# Reading a minibinder interface against a putative glutaredoxin

A methionine lies at the heart of the site studied here, offering a flexible, oily side chain from a helix that also carries lysine and arginine. It belongs to the target, a putative glutaredoxin from Actinomycetes. All structures and binding outcomes below are computational estimates, and none has been measured.

Target sequence: MRDQGSENTEPTGNADDGLVVYWRPMCPFCMKLRAQLRVKGLQYTAVNIWRDPEAAAFVRSVADGNETVPTVTVAGKPMVNPSLNRLVAAVGERAPHLLHRQD

Starting minibinder, 85 residues: GIKLIVEVKKAAEVVDILIDLMMEVAGEAFYPISEFMEYLIDNVDKNIEEIEYDDEKFAKYLRKFLEKAKKKLKKRGKEIEVIEQ

Folding the sequences together gives this model.
């Protein structure tokens, strides 16, 4: 009849209901975004694409074949090199639980 | 060897300035400074009380960078502390 299961029951890889940041060592833009997210208290998973070939392939698939970093996903939706404002707006729309403390 | 002790209070207020300054660094100095910046970012929500560096070449480059950073931060009413022992 009606599906009563949870729609977020399993992430396949790193596509979950949170914020994932794809980065590489010695990338100043990656450093700046990661610092900004920590200052705002937004929890995220950091993935070093130099150590994760599947993550590097994912970035290439959403960044026109390039390993452009920082690249983020918000509840699985990719954003390549987003501004902080656009990223926070996406979090508010797609993963609002990251903006609230649970009670 | 050289002990370089670094204290960063309110890391969140200085990290962007330090990243911008790091982007001006070239050559052999870039790697030690980038390692410090990665540590700072991972600990940006804390007061960093002490980071100890024993490698003389690493400490030399980092100290030179932090001396420049202190001057730039002071002009903006901000501070970091660097102590050599």
């Amino acid at each position: 009849m009606r599906d009563q299961g949870s729609e977020n029951t399993e992430p396949t890889g790193n596509a979950d209901d949170g914020l994932v940041v794809y980065w590489r060592p010695m990338c100043p833009f990656c450093m700046k975004l990661r610092a900004q997210l920590r200052v705002k208290g937004l929890q995220y998973t950091a993935v070093n694409i130099w150590r994760d070939p599947e993550a590097a392939a994912f970035v290439r698939s959403v960044a026109d074949g390039n390993e452009t970093v920082p690249t983020v996903t918000v509840a699985g939706k990719p954003m390549v090199n987003p501004s902080l404002n656009r990223l926070v707006a996406a979090v508010g729309e797609r993963a609002p639980h990251l903006l609230h403390r649970q009670d | 060897g050289i002990k370089l002790i670094v204290e960063v209070k309110k890391a969140a207020e200085v990290v962007d300035i330090l990243i911008d300054l790091m982007m001006e660094v070239a050559g052999e100095a870039f790697y030690p400074i980038s390692e410090f910046m990665e540590y700072l970012i991972d600990n940006v929500d804390k007061n960093i009380e002490e980071i100890e560096y024993d490698d003389e070449k690493f400490a030399k480059y980092l100290r030179k960078f932090l001396e420049k950073a202190k001057k730039k931060l002071k002009k903006r009413g901000k501070e970091i502390e660097v102590i050599e022992q």

In the starting model, binder Ile19, Met22, Glu38 and Ile41 gather around that methionine, target Met31. Binder Asp20 pairs with target Lys32, binder Glu38 and Asp42 with target Arg34, and binder Asp45 with target Arg38.

Every mutation is in the binder. Each mutant is built from and compared with the reference, the best design so far, and its mutations carry forward only if it becomes the new reference.

## Mutant 1

Would p.Val15Phe, p.Phe30Tyr and p.Lys57Glu make the binder better?

Result: Probably not; predicted binding is far worse. In the reference, binder Val15 on helix 1 rests on target Ala35, binder Phe30 on helix 2 meets target Met26, and binder Lys57 on helix 3 has no steady partner. The mutant cannot be placed reliably, so contacts cannot single out a cause.

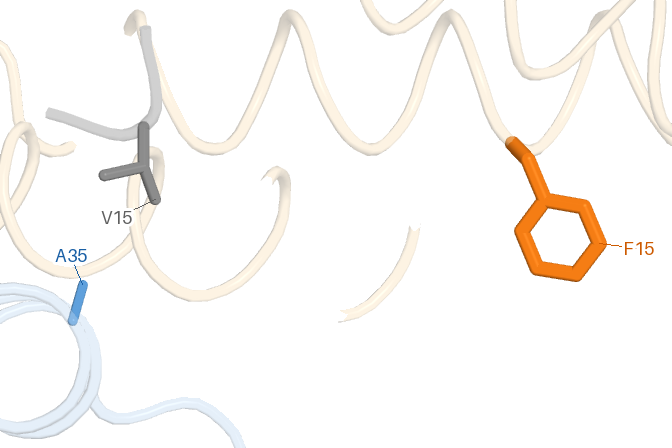
The p.Val15Phe mutation overlaid on the reference pose near target Ala35, with the old side chain gray, the new one orange and the target blue. Dashes in these pictures mark polar contacts in a single prediction; the text goes by what most predictions agree on, which may be fewer bonds.

## Mutant 2

Is the mutant with p.Ala26Gly, p.Phe30Tyr and p.Lys64Glu worse at binding than the reference?

Result: No, they are predicted to be comparable. Binder Tyr30 keeps a ring against target Met26 and adds a hydrogen bond to its backbone, while binder Met37 settles onto target Met31. Neither addition brings a net benefit. Binder positions 26, in a loop, and 64, on helix 3, stay off the interface.

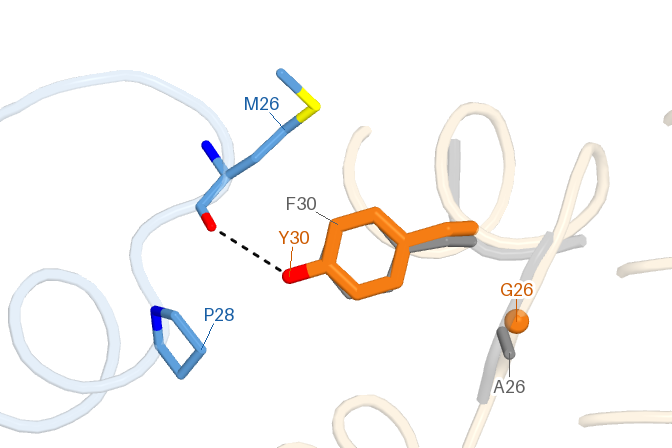
The p.Phe30Tyr and p.Ala26Gly mutations with target Met26 and Pro28.

## Mutant 3

Gain, loss or no change from p.Asp20Glu, p.Met37Tyr and p.Glu38Trp?

Result: A large predicted loss, with no dependable bound arrangement. The binder acid paired with target Lys32 lengthens, and binder Met37, which only grazes target Met31, becomes bulkier. Tryptophan also cannot replace the salt bridge from binder Glu38 to target Arg34, which may contribute.

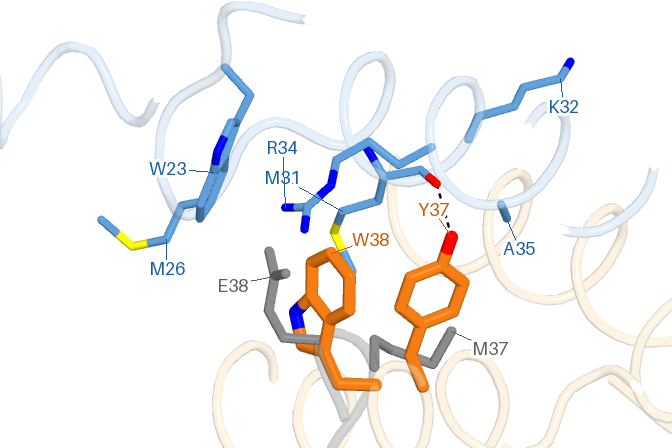
The p.Glu38Trp and p.Met37Tyr mutations near target Trp23, Met31 and Arg34.

## Mutant 4

Do p.Met37Trp, p.Glu38Tyr and p.Asn43Trp improve complementarity with the target?

Result: No, modelled binding worsens greatly, and the placement becomes uncertain. Binder helix 2 gains large rings, including one at position 43, which has no steady contact in the reference. Crowding near target Met31 and removal of the charge facing target Arg34 are both plausible causes.

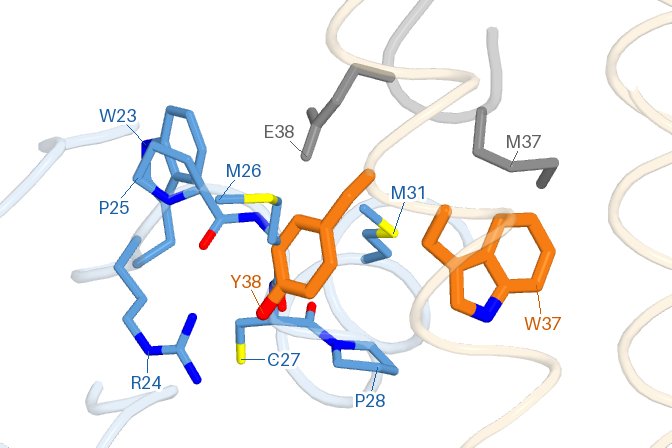
The p.Glu38Tyr and p.Met37Trp mutations on the reference pose, near target Trp23, Met26 and Met31.

## Mutant 5

In what direction, if any, would p.Ala12Glu, p.Asp16Asn and p.Ile48Ser move binding?

Result: In neither; predicted binding stays put. On binder helix 1, the longer Glu12 leans on target Val39, while Asn16 still only brushes target Lys32. Binder loop position 48 remains uninvolved. Binder Met37 gains contact with target Met31 as binder Val44 leaves target Arg38, so small shifts may cancel.

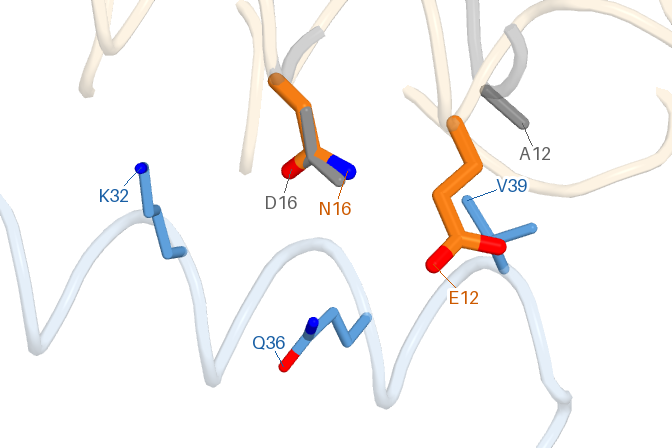
The p.Ala12Glu and p.Asp16Asn mutations with target Lys32, Gln36 and Val39.

## Mutant 6

Would the binder bind better or worse after p.Phe30Leu, p.Glu38Leu and p.Ile41Gln?

Result: Much worse, by prediction, and without a trustworthy placement. In the reference, binder Ile41 on helix 2 nestles against target Met31, Arg34 and Ala35. Polar glutamine probably suits that patch poorly, but the binder also gives up its Phe30 ring and Glu38 charge.

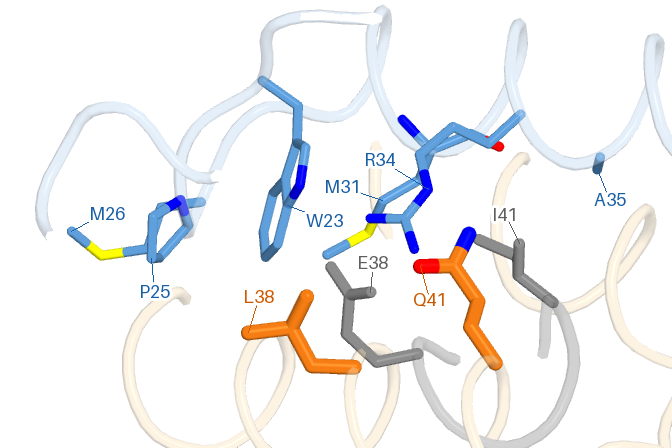
The p.Ile41Gln and p.Glu38Leu mutations near target Met31, Arg34 and Ala35.

## Mutant 7

Would p.Asp20Ser, p.Phe30Leu and p.Ile41Leu make a better binder?

Result: Probably not; it looks worse in the model, which finds no reliable pose. Leucine keeps binder position 41 hydrophobic but branches differently, so shape may matter. Losing the acid facing target Lys32, or the ring against target Met26, could equally be responsible.

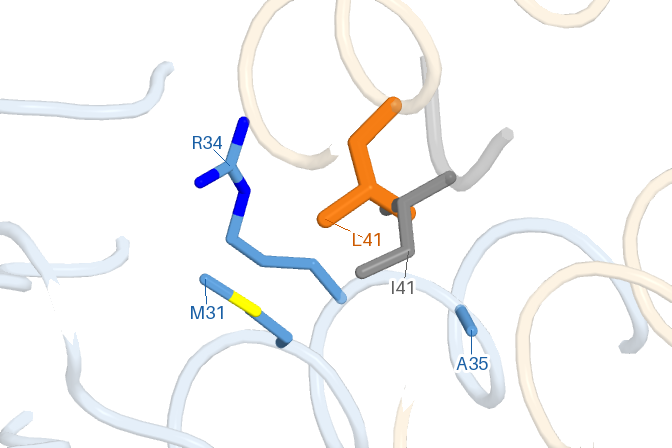
The p.Ile41Leu mutation with target Met31, Arg34 and Ala35.

## Mutant 8

Does the mutant with p.Asp16Glu, p.Glu38Tyr and p.Asp45Glu bind worse than the reference?

Result: Yes, far worse in the prediction, with its position unresolved. Binder Asp16, at the interface's edge, and Asp45, in a loop facing target Arg38, lengthen but keep their charge. Binder position 38 loses its charge, making the bridge to target Arg34 a recurring suspect.

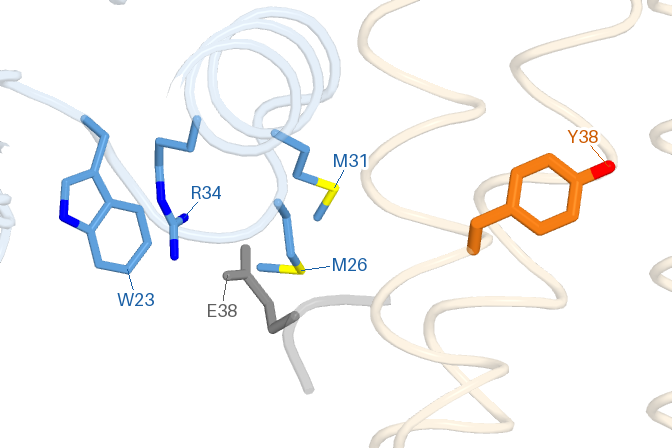
The p.Glu38Tyr mutation on the reference pose, near target Trp23, Met31 and Arg34.

## Mutant 9

Do p.Phe30Leu, p.Ile41Arg and p.Asp45Ser bring a gain, a loss or no change?

Result: A large computed loss, and no convincing complex. Arginine at binder position 41 would put positive charge beside target Arg34 and Arg38, while binder Ser45 removes an acid from the same area. Repulsion is a reasonable inference, perhaps compounded by poorer packing against target Met26.

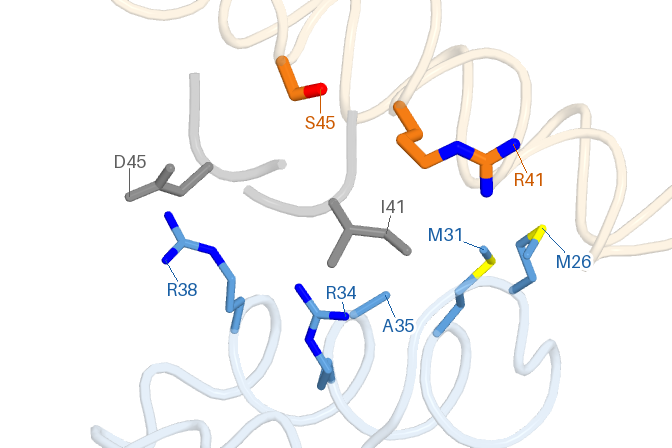
The p.Ile41Arg and p.Asp45Ser mutations on the reference pose, near target Met31, Arg34 and Arg38.

## Mutant 10

Do p.Asp42Glu, p.Asn43Asp and p.Asp45Glu improve the fit to the target?

Result: No, predicted binding worsens and the pose is uncertain. In the reference, binder Asp42 and Asp45 engage target Arg34 and Arg38, while binder Asn43 has no steady partner. Extra negative charge might seem helpful near arginines, but the reach of each acid may matter more.

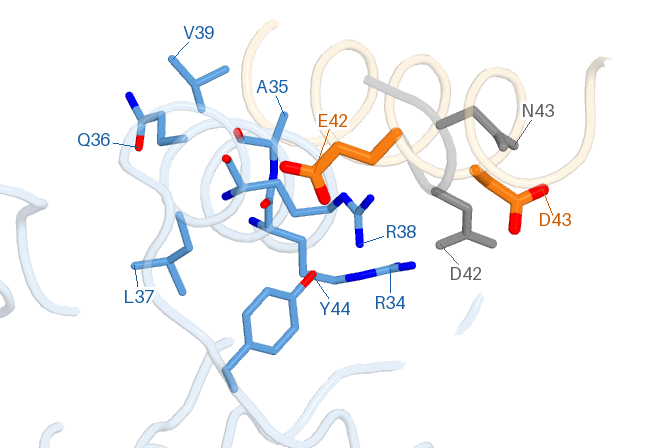
The p.Asp42Glu and p.Asn43Asp mutations on the reference pose, near target Arg34, Arg38 and Tyr44.

## Mutant 11

Which way, if any, would p.Val15Phe, p.Glu38Phe and p.Asp42Gln move binding?

Result: Sharply downward, by prediction, leaving no secure pose to inspect. Binder Glu38 and Asp42 both become neutral, which would deprive target Arg34 of its acidic partners. The effect of the larger side chain facing target Ala35 cannot be separated from that change.

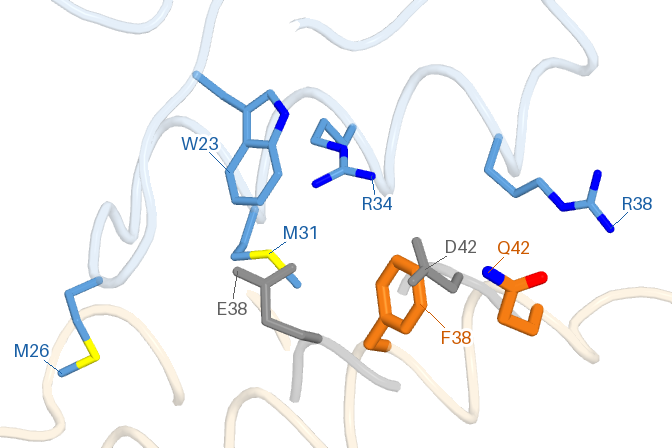
The p.Glu38Phe and p.Asp42Gln mutations near target Trp23, Arg34 and Arg38.

## Mutant 12

Would binding be better or worse after p.Ile19Leu, p.Ser34Ala and p.Val44Leu?

Result: Neither; it is expected to be similar. Binder Leu19 still covers target Met31 and Lys32, and binder Leu44 still lies against target Arg38. Binder Ala34 on helix 2 meets target Met26 more fully, while binder Asp42 loses a backbone hydrogen bond to target Arg38. These mild swaps seem tolerated together.

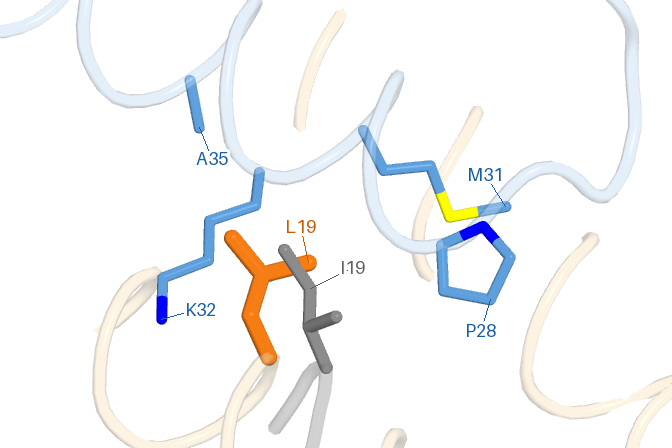
The p.Ile19Leu mutation with target Pro28, Met31, Lys32 and Ala35.

## Mutant 13

Would p.Val15Phe, p.Glu38Asp and p.Lys46Glu make the binder better?

Result: Probably, yes; predicted binding is far better, and all three mutations enter the new reference. Binder Phe15 spans target Ala35 and Val39. The shorter binder Asp38 keeps the salt bridge to target Arg34 and rests against target Trp23 instead of Met31. Binder Glu46, in a loop, makes no steady contact, though its charge may suit this basic site.

Elsewhere, binder Lys10 now reaches target Val39 and the backbone of target Arg38, and binder Ile19 adds target Pro28. No mutation earns sole credit. Phe15 also appears in mutants 1 and 11, so its value seems to depend on its companions.

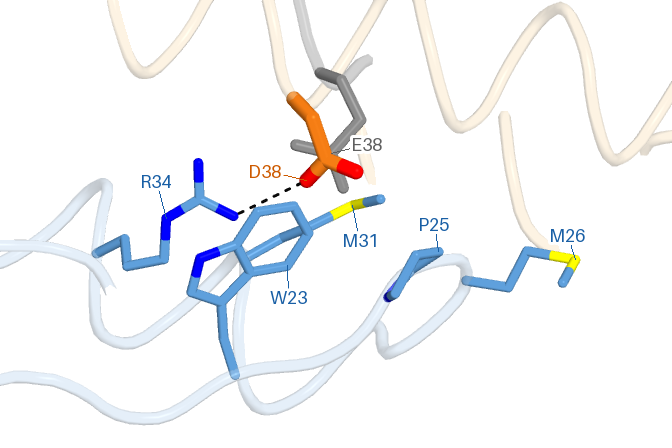
The p.Glu38Asp mutation near target Trp23, Met31 and Arg34.

## Mutant 14

Is the mutant with p.Lys10Ile, p.Asp38Tyr and p.Glu50Asp a worse binder than the reference?

Result: Yes, it is predicted to be worse. Binder Tyr38 touches target Trp23, Pro25, Met31 and Arg34 and hydrogen-bonds to the target backbone at Arg24 and Cys27, but the salt bridge is gone. Binder Ile10 loses the lysine's contacts, binder Ile19 leaves target Pro28, and binder loop position 50 stays uninvolved. The ring's broader contact apparently cannot repay these losses.

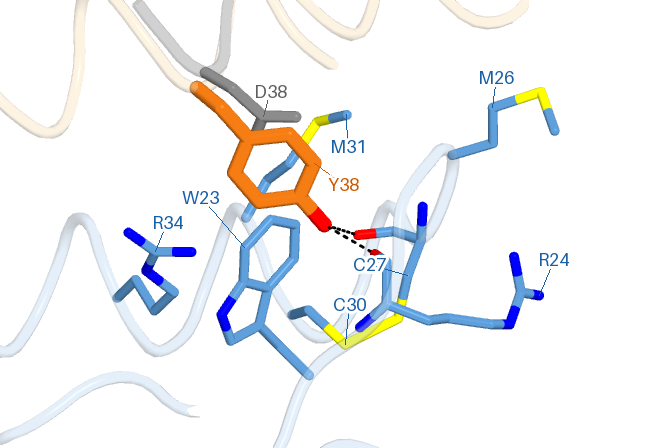
The p.Asp38Tyr mutation near target Trp23, Arg24, Cys27 and Arg34, with the reference overlaid on the mutant pose.

## Mutant 15

Gain, loss or no change from p.Phe15Gln, p.Met23Leu and p.Ile41Val?

Result: A large predicted loss, with no reliable placement. The binder trades a ring for a polar amide opposite target Ala35 and Val39, and shortens side chains facing target Pro28 and Met31. Thinner hydrophobic packing across both helices is a likely explanation.

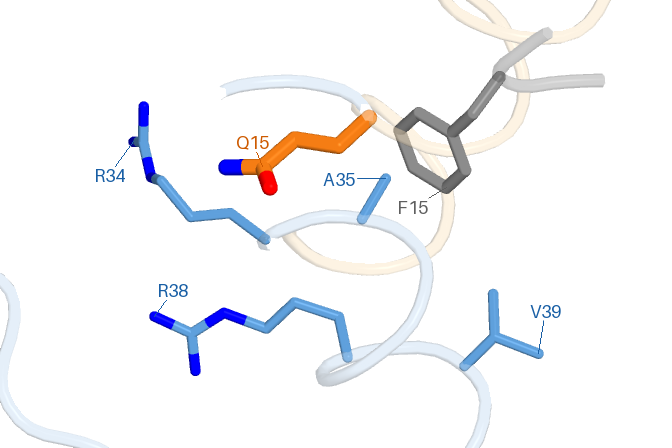
The p.Phe15Gln mutation on the reference pose, near target Ala35 and Val39.

## Mutant 16

Do p.Ala11Asp, p.Phe30Tyr and p.Lys72Glu improve complementarity at the interface?

Result: No, modelled binding is essentially unchanged. Binder Tyr30 again hydrogen-bonds to the backbone of target Met26 without a net gain, perhaps because the bond merely replaces one to water. Binder loop position 11 still only skims target Val39, and binder position 72 on helix 3 makes no steady contact.

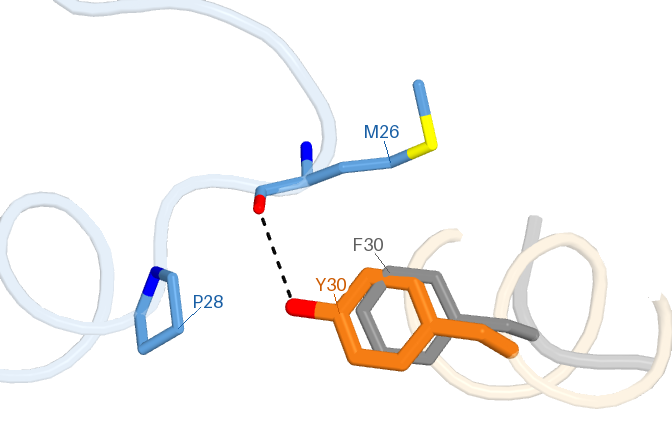
The p.Phe30Tyr mutation with target Met26 and Pro28.

## Mutant 17

In what direction, if any, would p.Ala11Asp, p.Phe58Glu and p.Lys78Tyr move binding?

Result: Upward, by prediction, and this mutant becomes the reference. Binder Asp11 hardly reaches target Val39, and neither binder Glu58 on helix 3 nor Tyr78 in a loop holds the target. Binder Phe15 even slips off target Val39, and binder Ile41 loses its backbone hydrogen bond to target Arg38. The contacts do not explain this gain.

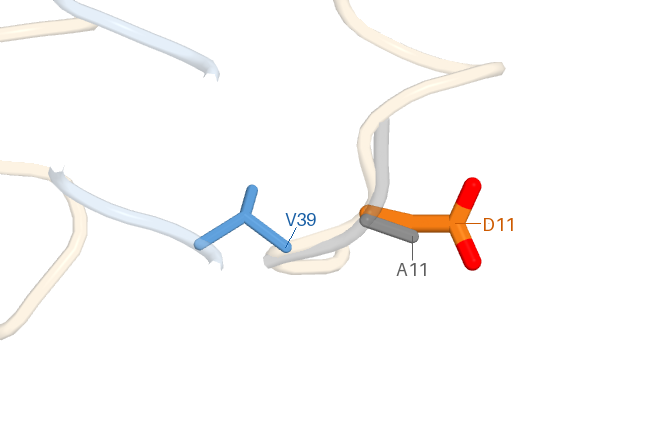
The p.Ala11Asp mutation with target Val39.

## Mutant 18

Would the binder bind better or worse after p.Met22Leu, p.Met23Ile and p.Ile41Glu?

Result: Far worse, according to the model, which cannot settle on a pose. Branched side chains replace the flexible helix 1 methionines that cover target Pro28. Binder Glu41 might seem suited to the nearby target arginines, but burying its charge against target Met31 and Ala35 is probably costly.

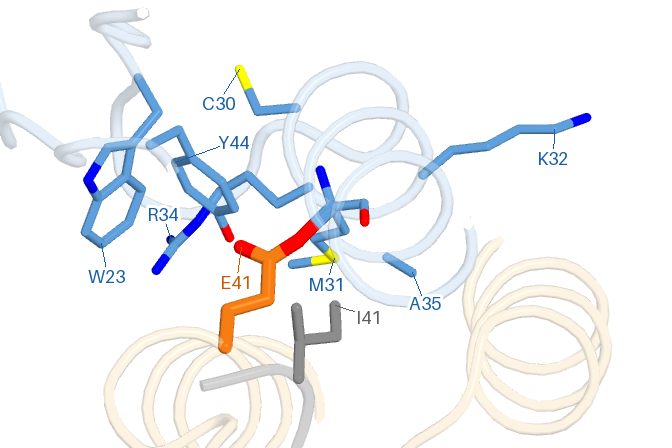
The p.Ile41Glu mutation near target Met31, Arg34 and Ala35.

## Mutant 19

Would p.Asp20Asn, p.Met23Phe and p.Val44Ala improve the binder?

Result: Probably not; computed binding is far worse. Binder Asn20 offers target Lys32 a hydrogen bond in place of a salt bridge. Binder Phe23 spreads from target Pro28 onto Met26 and Met31, and binder Ala44 still meets target Arg38. Binder Phe15 and Ile41 recover the contacts lost in mutant 17, but binder Lys10 loses its hold and binder Ile19 leaves target Pro28. Weaker charge pairing and a shifted fit may outweigh the added packing.

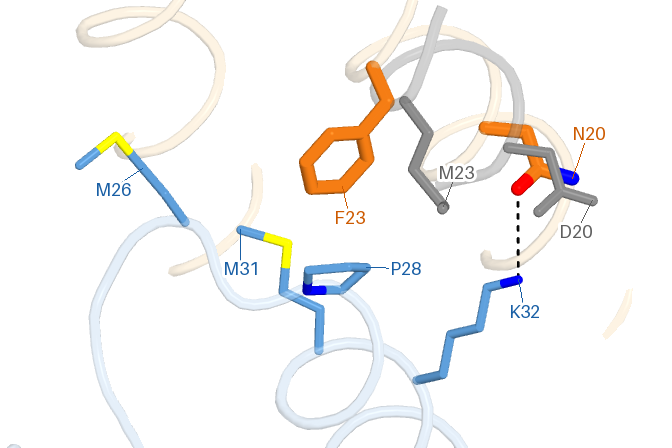
The p.Met23Phe and p.Asp20Asn mutations with target Met26, Pro28, Met31 and Lys32.

## What this target wants

The best design is mutant 17, predicted to bind far better than the start. It carries p.Val15Phe, p.Glu38Asp and p.Lys46Glu from mutant 13, plus p.Ala11Asp, p.Phe58Glu and p.Lys78Tyr.

Final sequence: GIKLIVEVKKDAEVFDILIDLMMEVAGEAFYPISEFMDYLIDNVDENIEEIEYDDEKEAKYLRKFLEKAKKKLKKRGYEIEVIEQ

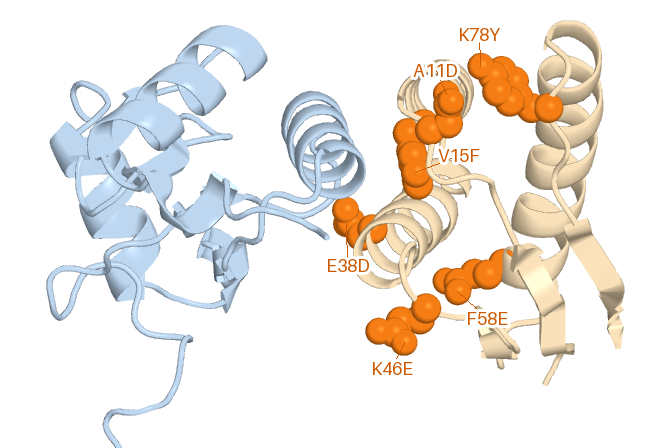
The final complex, with the target pale blue, the binder pale orange and side chains that differ from the start as orange spheres.

Because the mutations come in groups, preferences at single positions are inferences. The predictions favor a hydrophobic center, with binder Ile19, Met22, Met37 and Ile41 around target Met31, binder Met23 on target Pro28 and, in this background, binder Phe15 on target Ala35. Either phenylalanine or tyrosine serves at binder position 30, against target Met26.

Around that center, they favor short acids: binder Asp20 for target Lys32, binder Asp38 for target Arg34, and binder Asp42 for target Arg34 and Arg38. Binder Lys10 adds a hydrogen bond to the target backbone.

Every mutant that replaces binder Ile41, Met23, Asp20 or Asp42, or removes the acid at position 38, fares worse. The predictions therefore favor keeping polar groups out of the center and avoiding the trade of a salt bridge for a bulky ring, even one that touches more of the target.